The target is the bifunctional enzyme CysN/CysC from Paraburkholderia ultramafica, or possibly just one domain of it. The site is a surface of strands and neighboring loops, with hydrophobic side chains set among polar and charged ones.

Target sequence: MLREAAPEPAKKLEADLCWFDDTPLSTQRKYLLRQTTNTVIARIGAIKQVLDVHTLSHATDRHDLTMNDIGRVSLTLQKPIVADAYDSHPGTGAFVLIDEATHHTVAAGMIREFSA

The binder is a nanobody, and it starts out as: DVQLVESGGGSVQAGGSLRLSCAASGKTSDILAMGWFRQAPGKEREGVAAGNRFNGGTYYADSVKGRFTVSLDNAENTVYLQMNSLKPEDTALYYCAAFEFGSSRDSGPSGTAYWGQGTQVTVSS

Predicted complex (target, then binder):
Amino acid sequence: MLREAAPEPAKKLEADLCWFDDTPLSTQRKYLLRQTTNTVIARIGAIKQVLDVHTLSHATDRHDLTMNDIGRVSLTLQKPIVADAYDSHPGTGAFVLIDEATHHTVAAGMIREFSA
Amino acid sequence: DVQLVESGGGSVQAGGSLRLSCAASGKTSDILAMGWFRQAPGKEREGVAAGNRFNGGTYYADSVKGRFTVSLDNAENTVYLQMNSLKPEDTALYYCAAFEFGSSRDSGPSGTAYWGQGTQVTVSS
């Protein structure tokens, strides 16, 4: 098979993202996830890994992301989206996060996996 | 896998400039950041500068801030290091590095770093 079947709607994602905002990432906040023309409410569930580019090490004891941090996170969406993983289709596998209160773009991300 | 090829090293007098480049090839879609490290004889390897792939955000060691500039060309999967106002203390073997997280299916909690072979920079007084 040259390609898997069309992606099913997904409400949970695993993604790699870089944080752009002065306010650290919060798992208590709602963010807007913007992917192509779709915008959905998202919460960050867990920070699974953080890459520290200064030391070339993965910090496993970090519980936040601050400006310029790169992390692997889980996301829960308020409603499902149809998307591809970044490796398969970068155009639909990319997203930004927007702070709902300030309307600032706070992160850019690459979708890695889905779960229902 | 990812392969990294550095170029641009050499010898220069103090106060001079050099530009290093590093091209990544192979499966580059998972690379999250690229950067430069250096190791002088008898010293531990240290981070010099890095850039993230998402927006070109940059990081610098305090010892090189204001003198060195890192940049990424995502279309060419290439990272550059412009080194100005070079000092004898900058003499080292400079390594390119590229960083990714592992797949949750295939790996444990650690990500992966790829390294180039290194390019020598020598700054004479």

Numbering runs sequentially along each chain and follows no antibody scheme. All structures and outcomes here are predictions, and none comes from an experiment. Each round is built on and compared with the best design so far, called the parent sequence.

Round 1, N55D in CDR2, ranks lower. Both side chains lie against target F20, but the pose shifts and binder F54 loses its own contact with F20. A negative charge may be a poor neighbor for that hydrophobic ring.

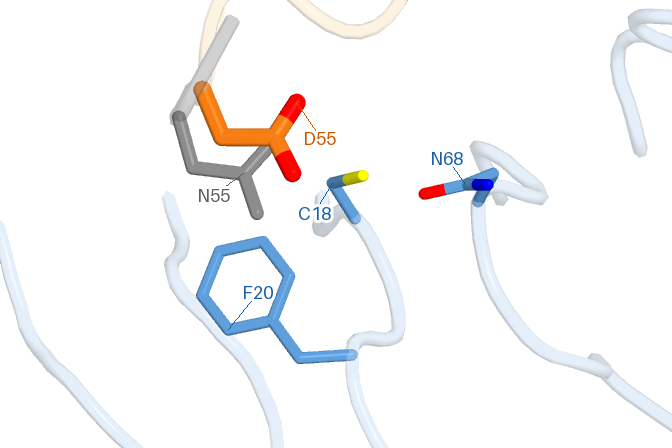
N55D near target C18, F20 and N68, with the old side chain in gray, the new one in orange and target residues in blue. Throughout, dashed lines are the polar contacts of just the one model drawn; the description keeps to bonds found in a majority of the models.

Round 2 tries S104N in CDR3, and the ranking is essentially unchanged. Serine only grazes target E14, R72 and E113, while asparagine makes no consistent contact. Binder F54 again leaves target F20, so that contact seems dispensable.

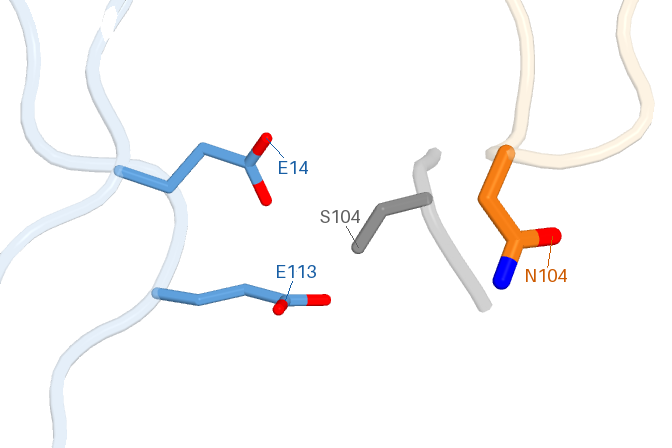
S104N with target E14 and E113.

In round 3, G102A in CDR3 is predicted to be tolerated. The backbone hydrogen bond to target R72 survives, and backbone bonds appear from A102 to target Q49 and from binder S29 to target R112. A methyl group apparently fits, but the extra bonds bring no clear benefit, and the parent keeps glycine.

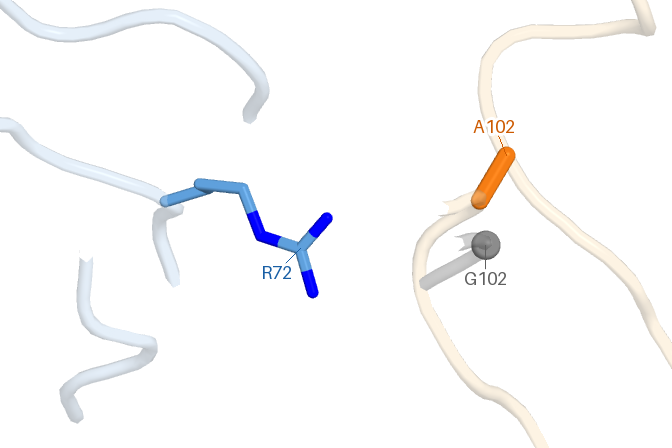
G102A beside target R72.

F99L, the CDR3 mutation in round 4, is disfavored by the calculation. Phenylalanine rests against target L51 and L56, a natural hydrophobic pairing. With leucine the binder cannot be placed reliably, so there are no new contacts to explain the loss.

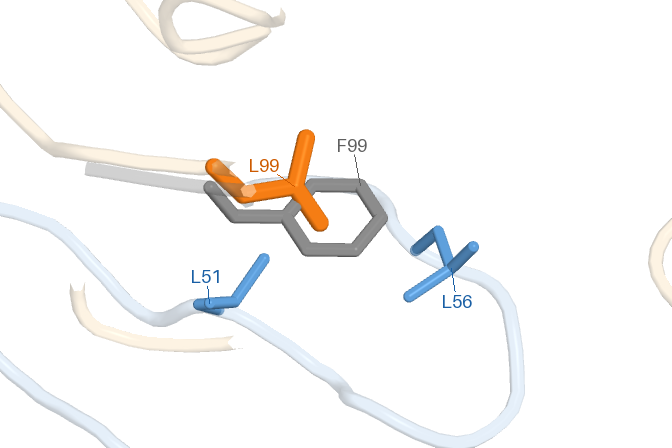
F99L with target L51 and L56.

Round 5 makes F54L in CDR2, a large predicted loss. The parent's ring spans target D16, L17, C18, F20, I70 and the stretch from A108 to M110. The variant has no trustworthy pose. Leucine is also hydrophobic, so the size and flat shape of the ring probably matter on this broad patch.

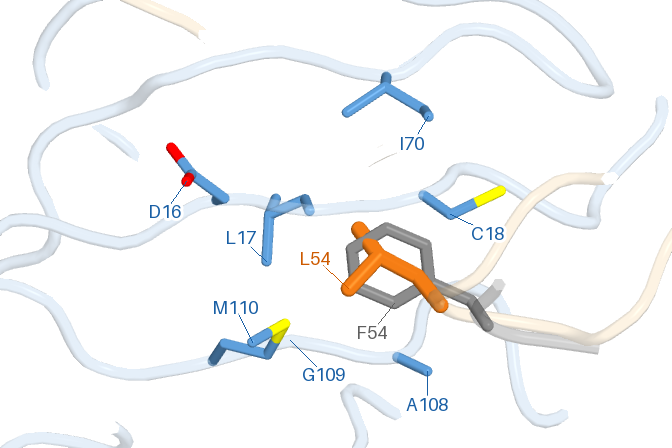
F54L amid target D16, L17, C18, I70, A108, G109 and M110.

Round 6 combines Y59D in CDR2 with R105L in CDR3 and ranks about level with the parent. Tyrosine contacts target V53, H54 and N68 and hydrogen-bonds to the N68 backbone. Aspartate touches only H54, but hydrogen-bonds to it, which may compensate. Binder R105 merely brushes target E113, and leucine finds no steady partner. Neither mutation is kept.

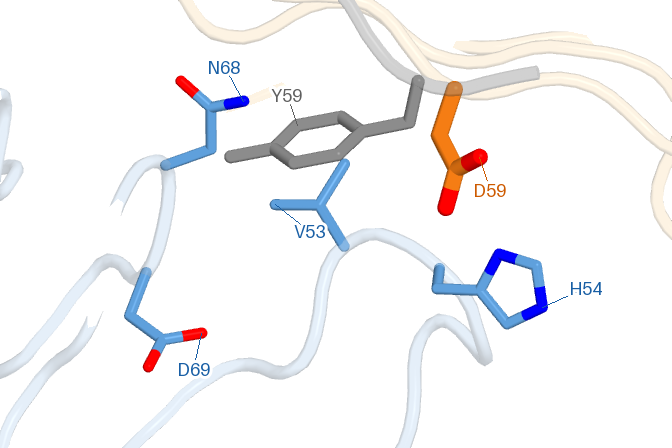
Y59D with target V53, H54, N68 and D69.

With G57Q in CDR2, round 7, the modelled interface improves greatly. Glycine makes no lasting contact, whereas glutamine reaches target N68 and hydrogen-bonds to it. Binder N52 gains a bond to the N68 backbone, binder N55 also bonds to N68, and binder F99 picks up target S57.

Amides can both donate and accept hydrogen bonds, so the likely explanation is a small polar network around N68. Binder F54 gives up target D16, F20 and G109 along the way. G57Q enters the parent sequence.

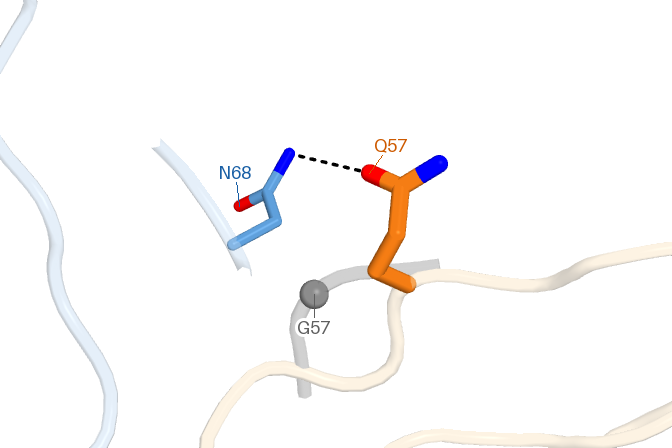
G57Q beside target N68.

Round 8 pairs F54V with F99L and ranks far lower. Valine at binder position 54 keeps target C18 and I70 but loses L17, A108 and M110. Leucine at position 99 retains target L51, L56 and S57 and adds H58. Binder Q57 loses its hydrogen bond to target N68, and new contacts with target V53 and L56 do not rescue the design. Both mutations remove a ring, and this round cannot divide the blame.

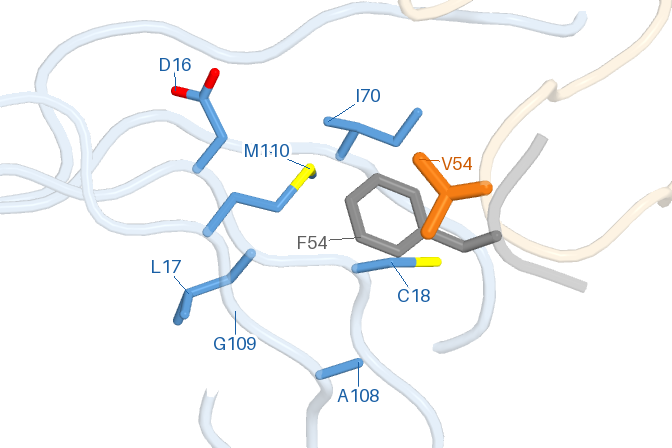
F54V with target D16, L17, C18, I70, A108, G109 and M110.

Q57L, in round 9, is predicted to be damaging. Leucine still touches target N68, but its side chain cannot hydrogen-bond. Binder N52 and Y59 also lose their bonds to the N68 backbone, and Y59 trades target V53 for H54. This suggests that glutamine's polar end contributes something beyond filling space.

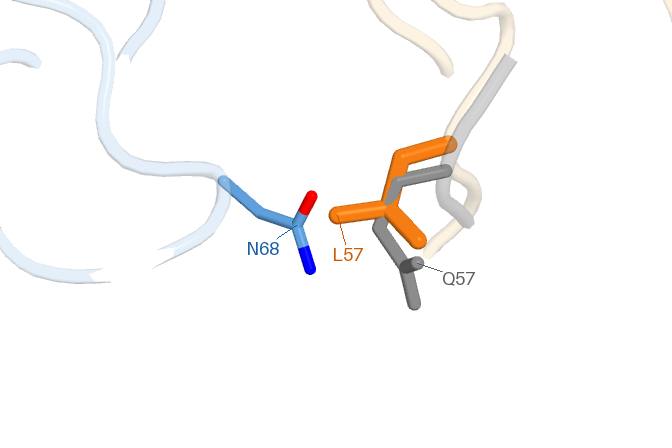
Q57L next to target N68.

Round 10 tests F99L alone on the parent carrying Q57, and the modelled interface deteriorates sharply. Leucine touches target L51, L56 and S57, as phenylalanine does, and H58 as well. Elsewhere, binder Y59 loses its bond to the backbone of target N68, while binder S29 gains bonds to target D87 and R112. These contacts do not readily explain so large a drop.

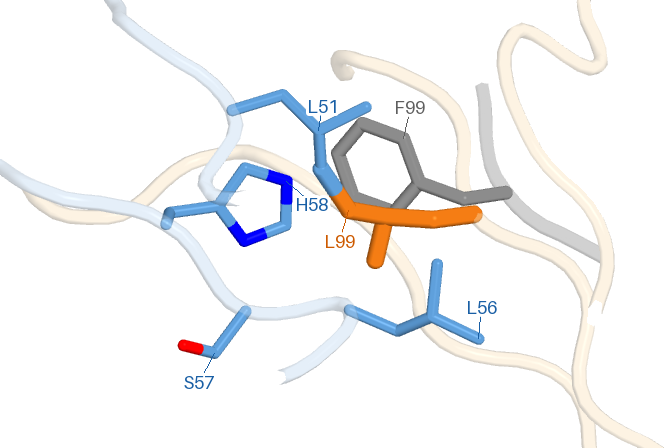
F99L among target L51, L56, S57 and H58.

In round 11, D30W in CDR1 is a predicted gain. Aspartate forms a salt bridge with target R112 but also sits close to the like charge of target D87. Tryptophan lies against D87, I111 and R112, while binder F101 loses target H58. Removing the repulsion and adding a broad surface plausibly outweigh the lost salt bridge, though this swap cannot separate the two effects. W30 is carried forward.

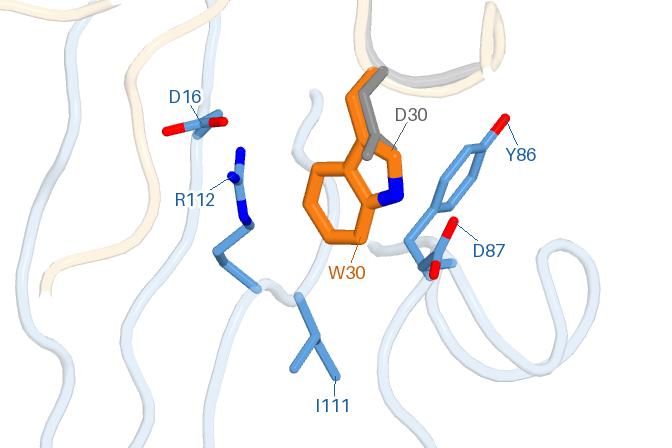
D30W with target D16, Y86, D87, I111 and R112.

Round 12 introduces F101E in CDR3, which the calculation strongly disfavors. The ring sits among target V50, L51, I70 and G71, with D16, Q49 and R72 also in contact. Glutamate yields no dependable pose. It might seem a partner for R72, but it would probably bury a charge among hydrophobic groups and near D16.

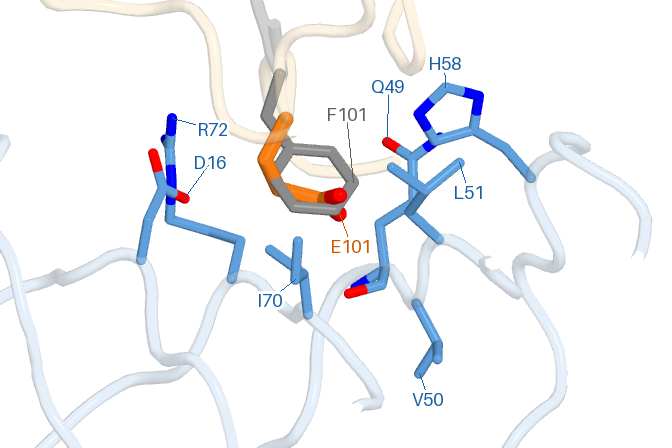
F101E with target D16, Q49, V50, L51, H58, I70 and R72.

Round 13 brings G102A and G111L together in CDR3, and the pair ranks lower. Binder position 111 goes from skimming target Q49 to contacting L51, S57 and H58, but binder F99 loses L51 and S57. Position 102 loses its backbone bond to target R72, although binder P109 now reaches target K48 and R72. Since G102A alone is tolerated on an earlier parent, the leucine is the likelier culprit, perhaps by competing with F99.

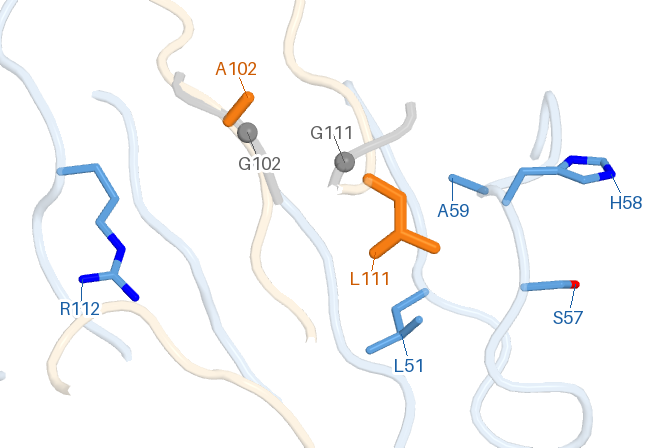
G111L and G102A, shown with target L51, S57, H58, A59 and R112.

G102W in round 14 is predicted to be severely damaging. Glycine bonds to target R72 through its backbone, and with tryptophan no reliable complex emerges. Given that alanine can fit, the simplest inference is that the loop has little spare room here.

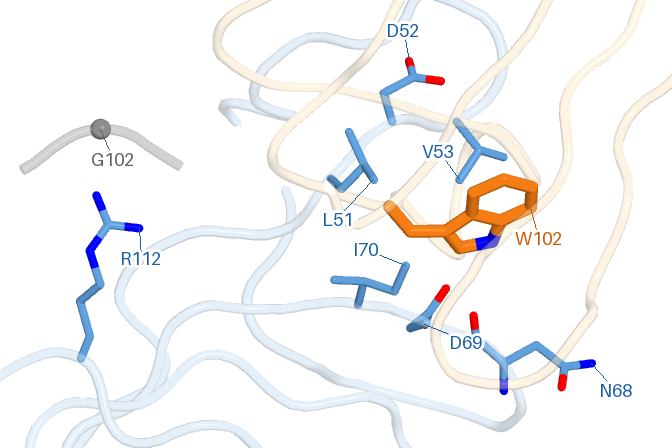
G102W, with the variant laid onto the earlier design's pose, shown with target L51, D52, V53, N68, D69, I70 and R112.

Round 15, S29Y in CDR1 plus F99V, is predicted to be neutral. Serine touches target Y86, whereas tyrosine reaches P90, G91 and M110. Valine keeps target L51 and L56 but loses S57, and binder R105 gains contact with target E113. Tyrosine may be offsetting a cost from valine, or valine may simply fit better than leucine. Either way, a ring at position 99 is not indispensable in every setting. The parent stays as it is.

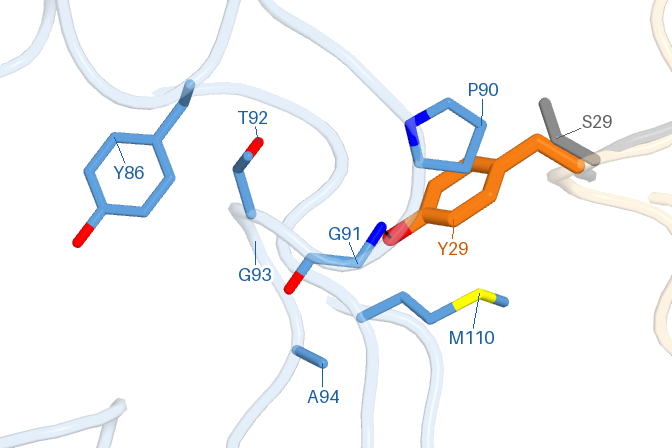
S29Y with target Y86, P90, G91, T92, G93, A94 and M110.

For P109D in CDR3, round 16, the ranking hardly moves. Proline's backbone hydrogen bond to target Q49 disappears, and aspartate makes no regular contact. That bond appears to contribute little.

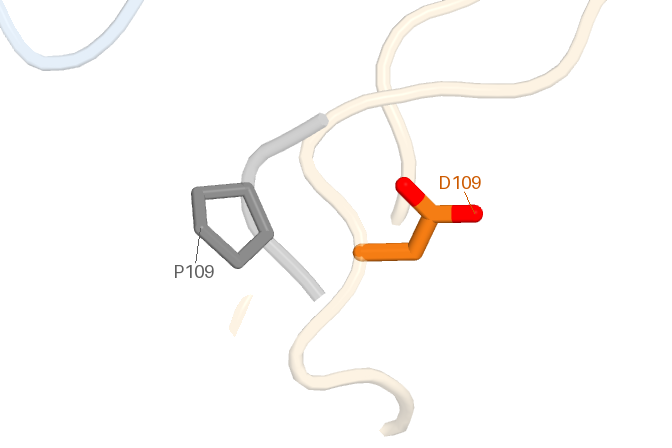
P109D, with the old binder laid onto the new pose and no target residue close enough to draw.

Round 17 makes N52W in CDR2, and it ranks much lower. Asparagine bonds to the backbone of target N68 and rests against I70. The tryptophan variant cannot be positioned with confidence. Its bulk probably crowds this spot and disrupts the polar network around N68.

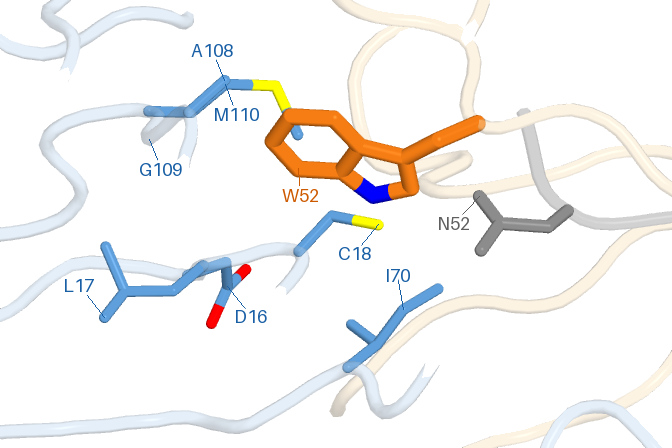
N52W with target D16, L17, C18, I70, A108, G109 and M110.

Round 18 combines S104P and S110R in CDR3 and is predicted to be advantageous. Serine 104 hydrogen-bonds to target E113, while proline instead nestles against E14, R72, R112 and E113. Serine 110 only brushes target Q49 and H58, whereas arginine makes steady contact with H58. Binder R105 also gains a salt bridge to target E113. Proline may stiffen the loop in a useful shape, but neither mutation is tested alone, so they share the credit and both are kept.

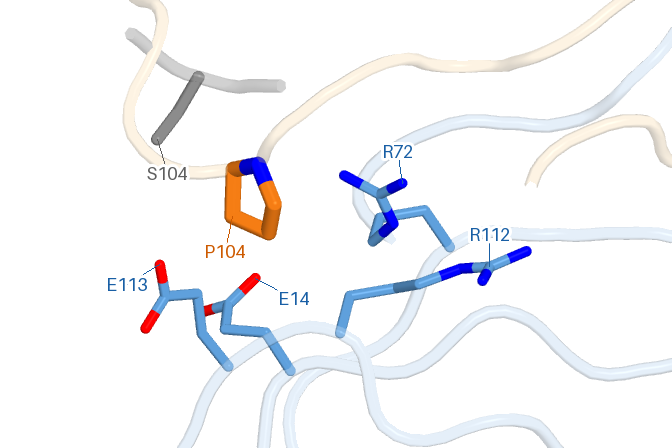
S104P with target E14, R72, R112 and E113.

The best design overall carries D30W, G57Q, S104P and S110R. It ranks far higher than the start, and its interface is predicted with confidence.

Final sequence: DVQLVESGGGSVQAGGSLRLSCAASGKTSWILAMGWFRQAPGKEREGVAAGNRFNGQTYYADSVKGRFTVSLDNAENTVYLQMNSLKPEDTALYYCAAFEFGSPRDSGPRGTAYWGQGTQVTVSS

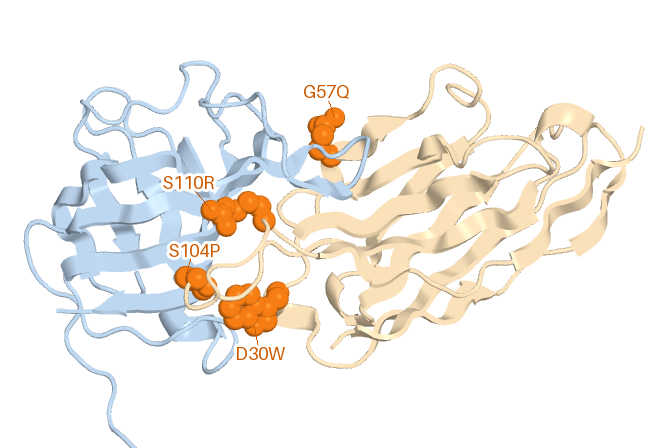
The whole final complex, with the target in pale blue, the binder in pale orange and side chains that differ from the start as orange spheres.

For this target, the predictions favor a hydrophobic core built on phenylalanines. Binder F54 covers target L17, C18, I70, A108 and M110, and binder F101 sits against target V50, L51 and their neighbors. Binder F99, on target L51 and L56, is the best-supported choice at its position, with valine tolerated in the company of Y29.

Around target N68, they favor amides at binder positions 52, 55 and 57. In the final model N52 and N55 supply the hydrogen bonds, while Q57 stays in contact without its own. Beside target D87 and R112, tryptophan is preferred to aspartate at binder position 30, where it ends up hydrogen-bonding to D87. In CDR3, position 102 is best kept small, with its backbone bonded to target R72. P104 and R110 are favored as a pair, accompanied by the salt bridge from binder R105 to target E113. Binder positions 59 and 109 look more forgiving.

The calculations argue against smaller aliphatic residues at binder position 54, leucine at 57 or 99, acidic residues at 55 or 101, tryptophan at 52 or 102, and probably leucine at 111. They also give little reason to chase extra contacts that displace those already holding the core together.